The target is the putative chemotaxis response regulator receiver protein CheY from Nitrosopumilus.

Target sequence: MKPTVLIVDDDQETAEIMSDLLSLRSIEVLALGYNGKEAVELYQKHSPDVVMMDYWMPEFDGLYGLQGIRNIDSEAKVIIITGSPDHECSKELFESKPSAVIQKPFDTNKLIALIDKISLGDVVKVDTKTKKS

Starting nanobody, numbered sequentially along its chain: EVQLLESGGGLVQPGGSLRLSCAASGFTFSKHYMSWVRQAPGKGPEWVSGITSDGARTYYADSVKGRFTISRDNSKNTLYLQMNSLRAEDTAVYYCAKREHDFGGSSEYYRGQGTLVTVSS

A model of the two together, with the target as the first chain:
């Protein structure tokens, strides 16, 4: 069974590149979103197995998106992607219970394995693995 | 309206080369990531290569890496795919592709009619 995902990142080219790379690996990308508000709208429309969402985005960030999705579906599988570990791993983020938090740059193979595990329902809540510098 | 017009396909022997072109119009070409997708007979679409809007970064499927080169000329609104060391497995219709962003973040592609590449002895 092919996992379905949404990709949400305010960097349009990054979202498109990720979509192309994931499609090579038996993952179906249903839609691309560019802020947290679009993440909520797209979640309602597509009901994906997993949402991959960048944390820092202008206006409607990853926290906004995560909280909005959790209001729709308390069991939603949401992976938060962070580029700035010590600033982006706030207390409020972890209280909203993302399914995982991944620091970029990341290994695409490890990301794909995580998507597969989470989509099958074998989710262990990921503690903060982001290192502060 | 977005228009993408692929050309340069044809019949070529194994080991040969072709250069595909895609003329783009109806959008600001220089602002967009572009890609090539191919579809072999009886198979689903396969992403081949992508290039960032400024041309600074290029990406390739493993099946074509080292043999194909994507490039763009933003002054001519044209995307290219140089295909070298062609193999029978490269036989497909090749499409230049642009993602649609105007409709609520949908992951749909605009693509042209395609250009047929046949690699056969």
């Amino acid at each position: 069974m092919k996992p379905t995902v949404l990709i949400v990142d305010d960097d349009q080219e990054t979202a498109e590149i990720m979509s192309d790379l994931l499609s090579l690996r038996s993952i179906e990308v249903l839609a691309l979103g560019y802020n947290g508000k679009e993440a909520v709208e797209l979640y309602q429309k597509h009901s994906p197995d997993v949402v991959m969402m960048d944390y820092w985005m202008p206006e409607f960030d990853g926290l906004y998106g995560l909280q909005g999705i959790r209001n729709i579906d308390s069991e939603a599988k949401v992976i938060i992607i962070t580029g700035s570990p010590d600033h982006e791993c706030s207390k409020e983020l972890f209280e909203s219970k993302p399914s995982a938090v991944i620091q970029k740059p990341f290994d695409t193979n490890k990301l794909i394995a995580l998507i597969d595990k989470i989509s099958l329902g074998d989710v262990v809540k990921v503690d903060t693995k982001t290192k502060k510098s | 309206e977005v228009q993408l017009l692929e050309s340069g396909g044809g019949l070529v022997q194994p080991g040969g080369s072709l250069r595909l072109s895609c003329a783009a119009s109806g959008f600001t070409f220089s602002k967009h990531y572009m890609s090539w997708v191919r579809q072999a007979p009886g198979k689903g679409p396969e992403w081949v290569s992508g290039i960032t809007s400024d041309g600074a970064r290029t990406y390739y499927a493993d099946s074509v890496k080292g043999r194909f080169t994507i490039s763009r000329d933003n002054s001519k609104n044209t995307l290219y795919l140089q295909m070298n060391s062609l193999r029978a497995e490269d036989t497909a219709v090749y499409y230049c592709a642009k993602r649609e962003h105007d409709f609520g973040g949908s992951s749909e592609y605009y693509r042209g009619q395609g250009t047929l590449v046949t690699v056969s002895s």

All structures and binding effects here are computational predictions, not experimental measurements.

## Trial 1: Arg99 in CDR3

R99T is predicted to be severely damaging. The binder's Arg99 forms a salt bridge with target Asp20, hydrogen-bonds to Ser19 and lies against Glu16 and Leu32. With threonine, the nanobody cannot be placed reliably, suggesting that this acidic patch needs arginine's reach, charge or both.

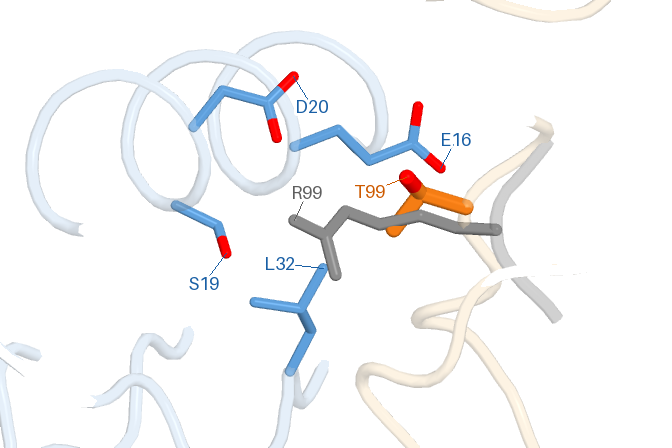
R99T laid onto the baseline pose, with the old side chain gray, the new one orange and target Glu16, Ser19, Asp20 and Leu32 blue. Throughout, dashed lines are the polar contacts of just the one model drawn; a bond that most other predictions lack is treated as absent in the text.

## Trial 2: His101 in CDR3

H101F underperforms in silico against the starting design, which remains the baseline. Histidine rests against target Gln12 and hydrogen-bonds to it, whereas the variant has no dependable binding mode. A larger, nonpolar ring may suit this polar spot poorly.

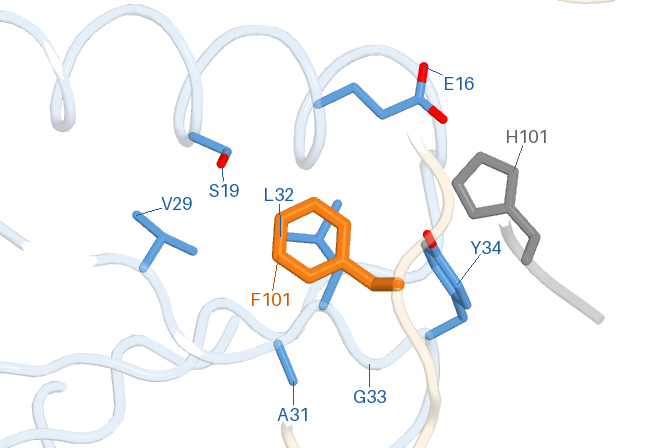
H101F laid onto the baseline pose, with target residues including Glu16, Leu32 and Tyr34.

## Trial 3: Gly105 in CDR3

G105S is predicted to be neutral and is not kept. Glycine only grazes target Ala31, Leu32 and Leu42, and serine makes no consistent contact, so little appears to be gained or lost.

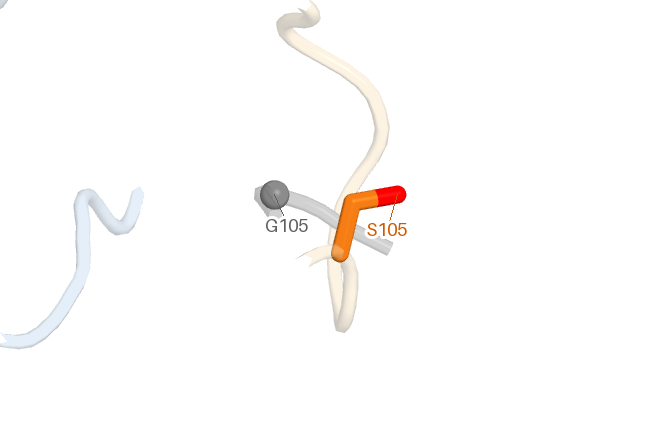
G105S with the old binder laid onto the new pose and no target residue close enough to draw.

## Trial 4: Ser107 in CDR3

S107N is predicted to be beneficial and becomes the baseline. Serine merely brushes target Val29, Leu30 and Leu32, while asparagine hydrogen-bonds to the Val29 backbone. The longer amide side chain probably reaches a main-chain group in this target loop that serine cannot.

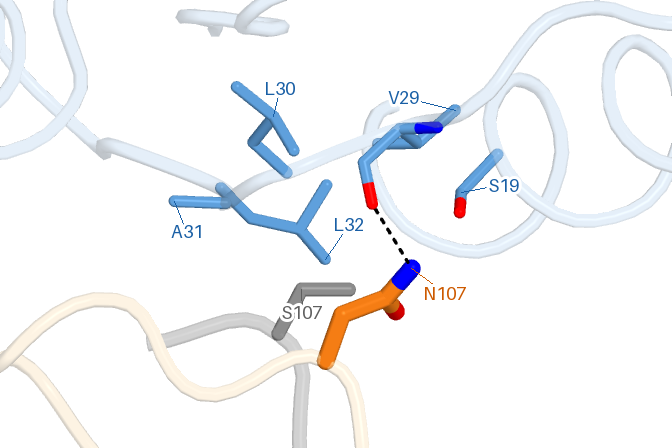
S107N beside target Ser19 and Val29 through Leu32.

## Trial 5: Tyr59 in CDR2

Compared with the new baseline, Y59L is predicted to destabilize the complex. Tyrosine sits against Ile17 on the target helix, and with leucine the pose becomes uncertain. Hydrophobicity alone seems insufficient, perhaps because covering the isoleucine takes a broad ring.

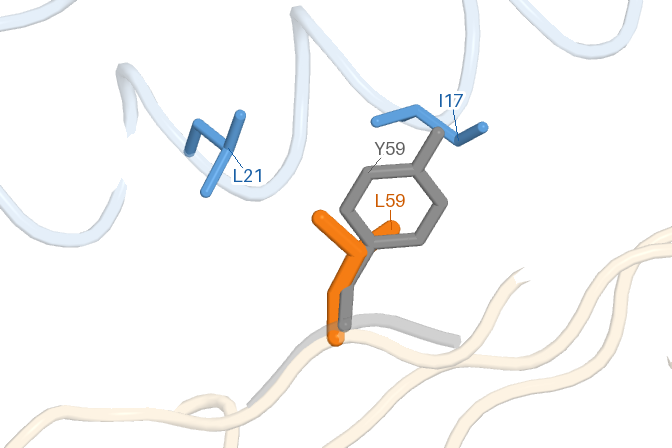
Y59L with target Ile17 and Leu21.

## Trial 6: Phe103 in CDR3

F103H outperforms the baseline in silico by a wide margin and is carried forward. Direct contact changes little: phenylalanine skims target Glu38, and histidine skims Glu38 and Tyr34. Elsewhere, hydrogen bonds appear from binder Ser35 to target Asp20 and from the binder's Gly104 backbone to target Glu38. A more polar residue may let the loop settle beside the glutamate, making the benefit largely indirect.

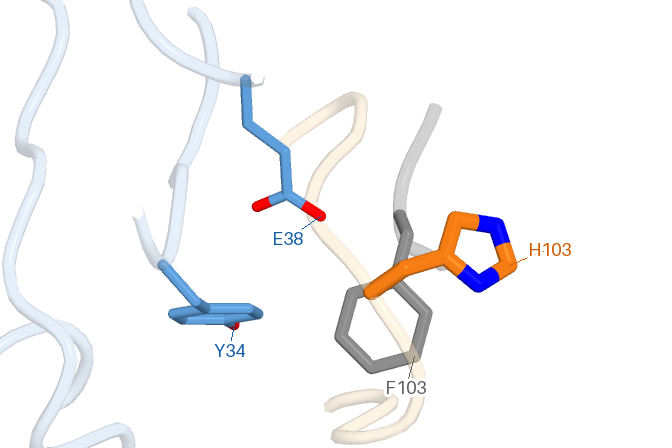
F103H with target Tyr34 and Glu38.

## Trial 7: Tyr33 in CDR1

Y33K is predicted to be strongly deleterious. Tyrosine lies across target Glu16, Ile17 and Asp20 and hydrogen-bonds to the aspartate. Lysine yields no trustworthy pose despite these acidic neighbours, so positive charge apparently cannot replace the ring and its hydroxyl.

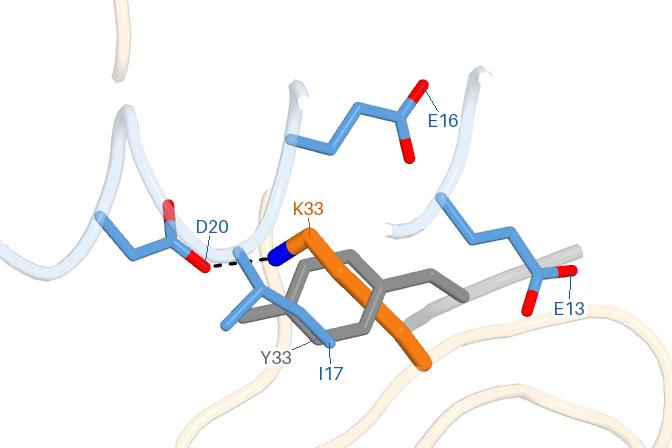
Y33K with target Glu13, Glu16, Ile17 and Asp20.

## Trial 8: His101 in CDR3

H101N is predicted to be tolerated, with no gain, so histidine stays. Its hydrogen bonds to target Gln12 and Glu16 disappear, asparagine finds no lasting partner, and the pose shifts. Binder Ser35, Gly104 and Asn107 lose hydrogen bonds to target Asp20, Glu38 and Ser19, respectively.

In exchange, binder Trp47 meets target Ile17, binder Thr52 meets target Glu13, and binder Arg99 forms a salt bridge with target Glu16. These gains may offset the losses. Histidine's own bonds thus look dispensable, which points to bulk or hydrophobicity as the problem with phenylalanine.

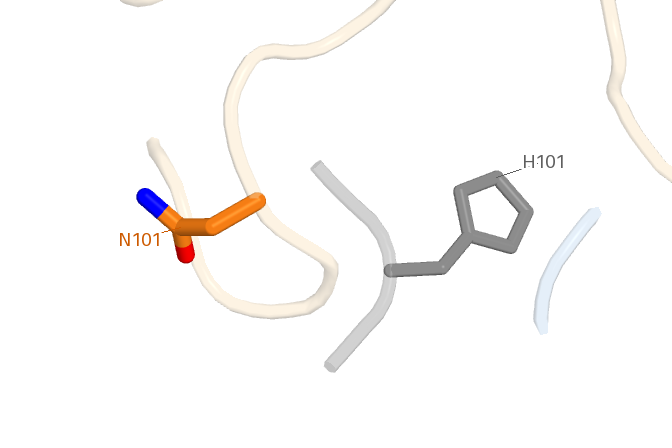
H101N with the old binder laid onto the new pose and no target residue near enough to show.

## Trial 9: Gly105 in CDR3

G105F is predicted to be damaging. In this baseline, glycine makes a backbone-to-backbone hydrogen bond with Leu32 on a target strand. Phenylalanine trades it for packing against target Glu38 and Leu42, and binder Gly104 loses its bond to that glutamate. The ring plausibly displaces the loop, costing more than its packing returns.

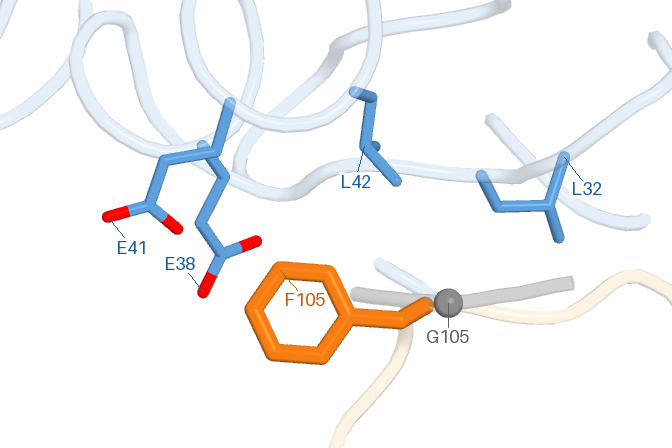
G105F with target Leu32, Glu38, Glu41 and Leu42.

## Trial 10: Tyr109 in CDR3

Y109K is predicted to stabilize the complex and joins the baseline. A hydrogen bond to target Asp20 becomes a salt bridge. Binder Arg99 gives up its own bridge to that aspartate, instead lying against target Leu32 and hydrogen-bonding to Tyr34. Binder Thr52 gains contact with target Glu13, while binder Ser35 and Gly104 lose their hydrogen bonds. Lysine may help by pairing with the acid and freeing the arginine for other partners.

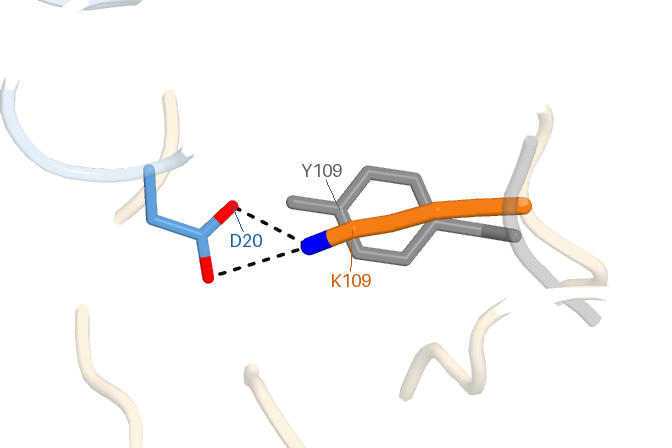
Y109K with target Asp20.

## Trial 11: Tyr33 in CDR1

In silico, Y33G underperforms the updated baseline drastically. The mutation removes the ring covering target Glu16, Ile17 and Asp20, along with the hydrogen bond to Asp20, and leaves no reliable pose. Together with the lysine result, this suggests that the tyrosine anchors the interface.

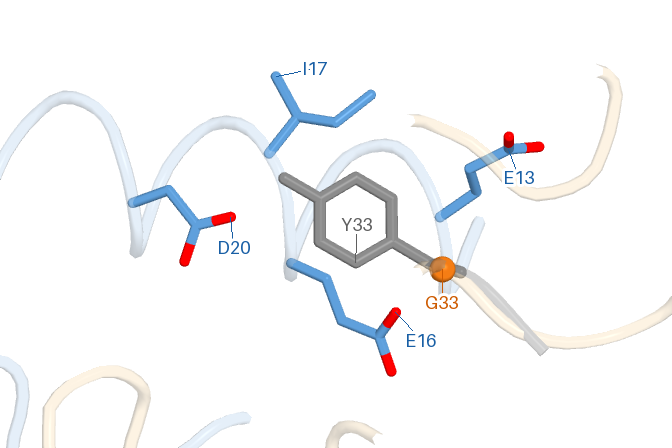
Y33G with target Glu13, Glu16, Ile17 and Asp20.

## Trial 12: Arg57 in CDR2

The predicted effect of R57N is neutral, and the baseline stands. Arginine has only glancing contact with target Asp11, Glu13 and Thr14, and asparagine has none that persists. A positive charge that is merely near acids seems to contribute little here.

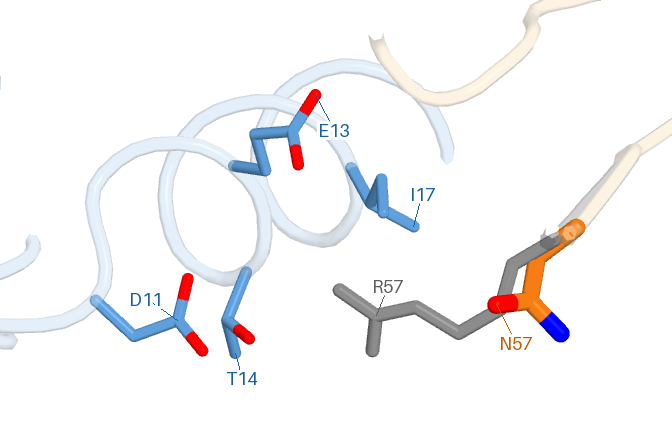
R57N with target Asp11, Glu13, Thr14 and Ile17.

## Trial 13: Gly105 in CDR3

G105Y is predicted to be deleterious. Like phenylalanine, tyrosine leans on target Glu38 and Leu42 and forfeits the backbone bond to Leu32. Binder Arg99 also switches from target Leu32 and Tyr34 back to Ser19 and Asp20. Since serine is tolerated, albeit in an earlier baseline, aromatic bulk is the likely problem.

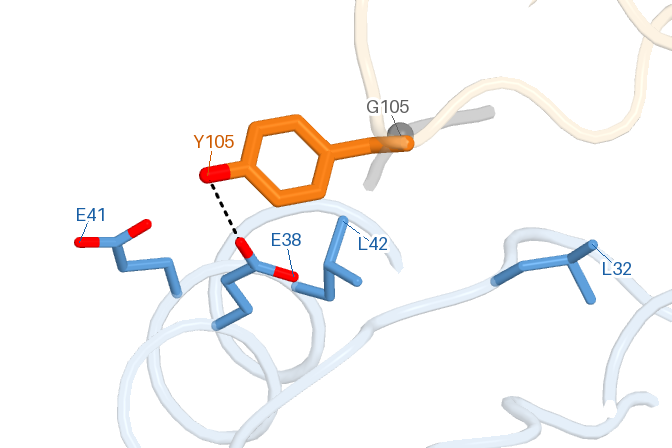
G105Y with target Leu32, Glu38, Glu41 and Leu42.

## Trial 14: Asp102 in CDR3

D102T underperforms in silico. Aspartate sits at the fringe of target Gln12 and Tyr34, and threonine makes no sustained contact. Binder Arg99 loses its hydrogen bond to target Tyr34, while binder Gly104 regains its bond to target Glu38. This exchange does not clearly explain the result; aspartate might help shape the loop.

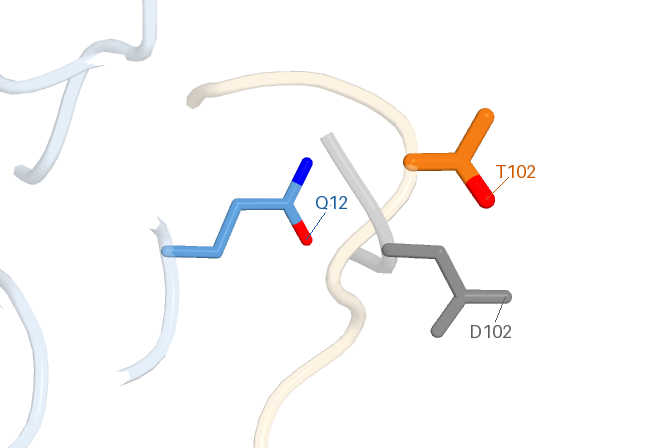
D102T near target Gln12, with the old binder laid onto the new pose.

## Trial 15: His103 in CDR3

H103D is predicted to be tolerated but brings no advantage, so it is not adopted. Both residues make only faint contact with target Tyr34. The earlier gain at this position may therefore reflect replacing phenylalanine with a smaller, polar residue more than anything specific to histidine.

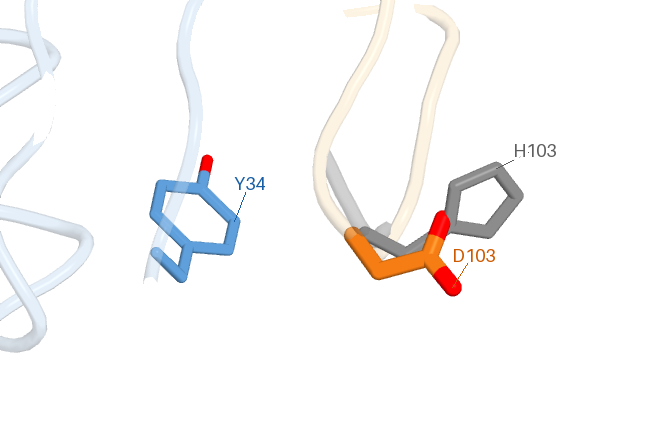
H103D with target Tyr34.

## Trial 16: Ser53 in CDR2

S53Y is predicted to destabilize the complex. Serine hydrogen-bonds to target Glu13 through both backbone and side chain, whereas tyrosine keeps only the backbone bond. Its hydroxyl probably sits too far out to engage the same carboxylate.

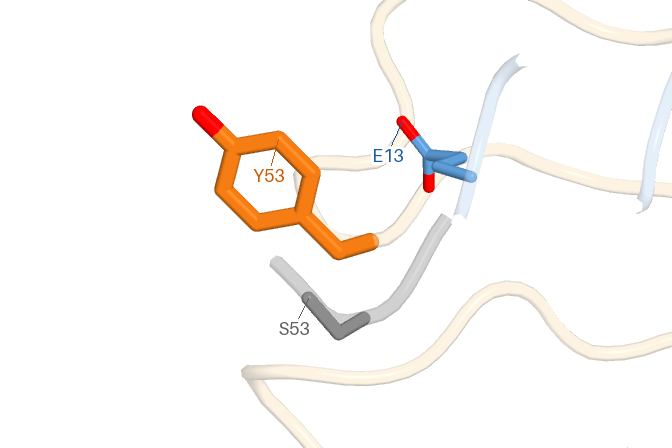
S53Y with target Glu13.

## The resulting design

The best design overall carries F103H/S107N/Y109K. It far outperforms the start in silico, and its interface is predicted with confidence.

Final sequence: EVQLLESGGGLVQPGGSLRLSCAASGFTFSKHYMSWVRQAPGKGPEWVSGITSDGARTYYADSVKGRFTISRDNSKNTLYLQMNSLRAEDTAVYYCAKREHDHGGSNEKYRGQGTLVTVSS

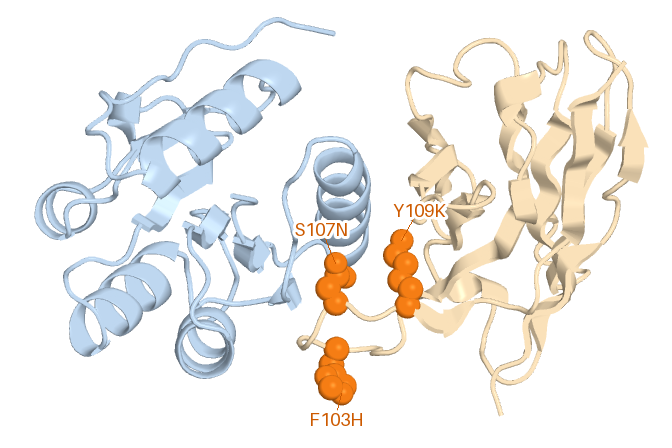
The final complex, with the target pale blue, the binder pale orange and the side chains changed by F103H/S107N/Y109K as orange spheres.

## What this target wants from a binder

The predictions favor aromatic cover and well-placed polar partners along the target's acidic helix. Binder Tyr33 and Tyr59 cover target Ile17, and the binder's framework Trp47 covers target Leu21 and Leu24. Target Asp20 is the hub, taking hydrogen bonds from binder Tyr33 and Trp47 and a salt bridge from Lys109. The binder also does best with a long, basic Arg99 between target Glu16, Leu32 and Tyr34, and a short hydroxyl at position 53 for target Glu13.

Along target Val29 to Leu32, the predictions favor a close approach to the backbone, using an amide at binder position 107 and a small residue at 105. Binder position 103 prefers histidine or aspartate, 102 fares better as aspartate than threonine, and 57 and 101 accept asparagine. The changes to avoid in the binder are aromatic bulk at 53 or 105, phenylalanine at 101 or 103, loss of the rings at 33 and 59, and a short, neutral residue at 99.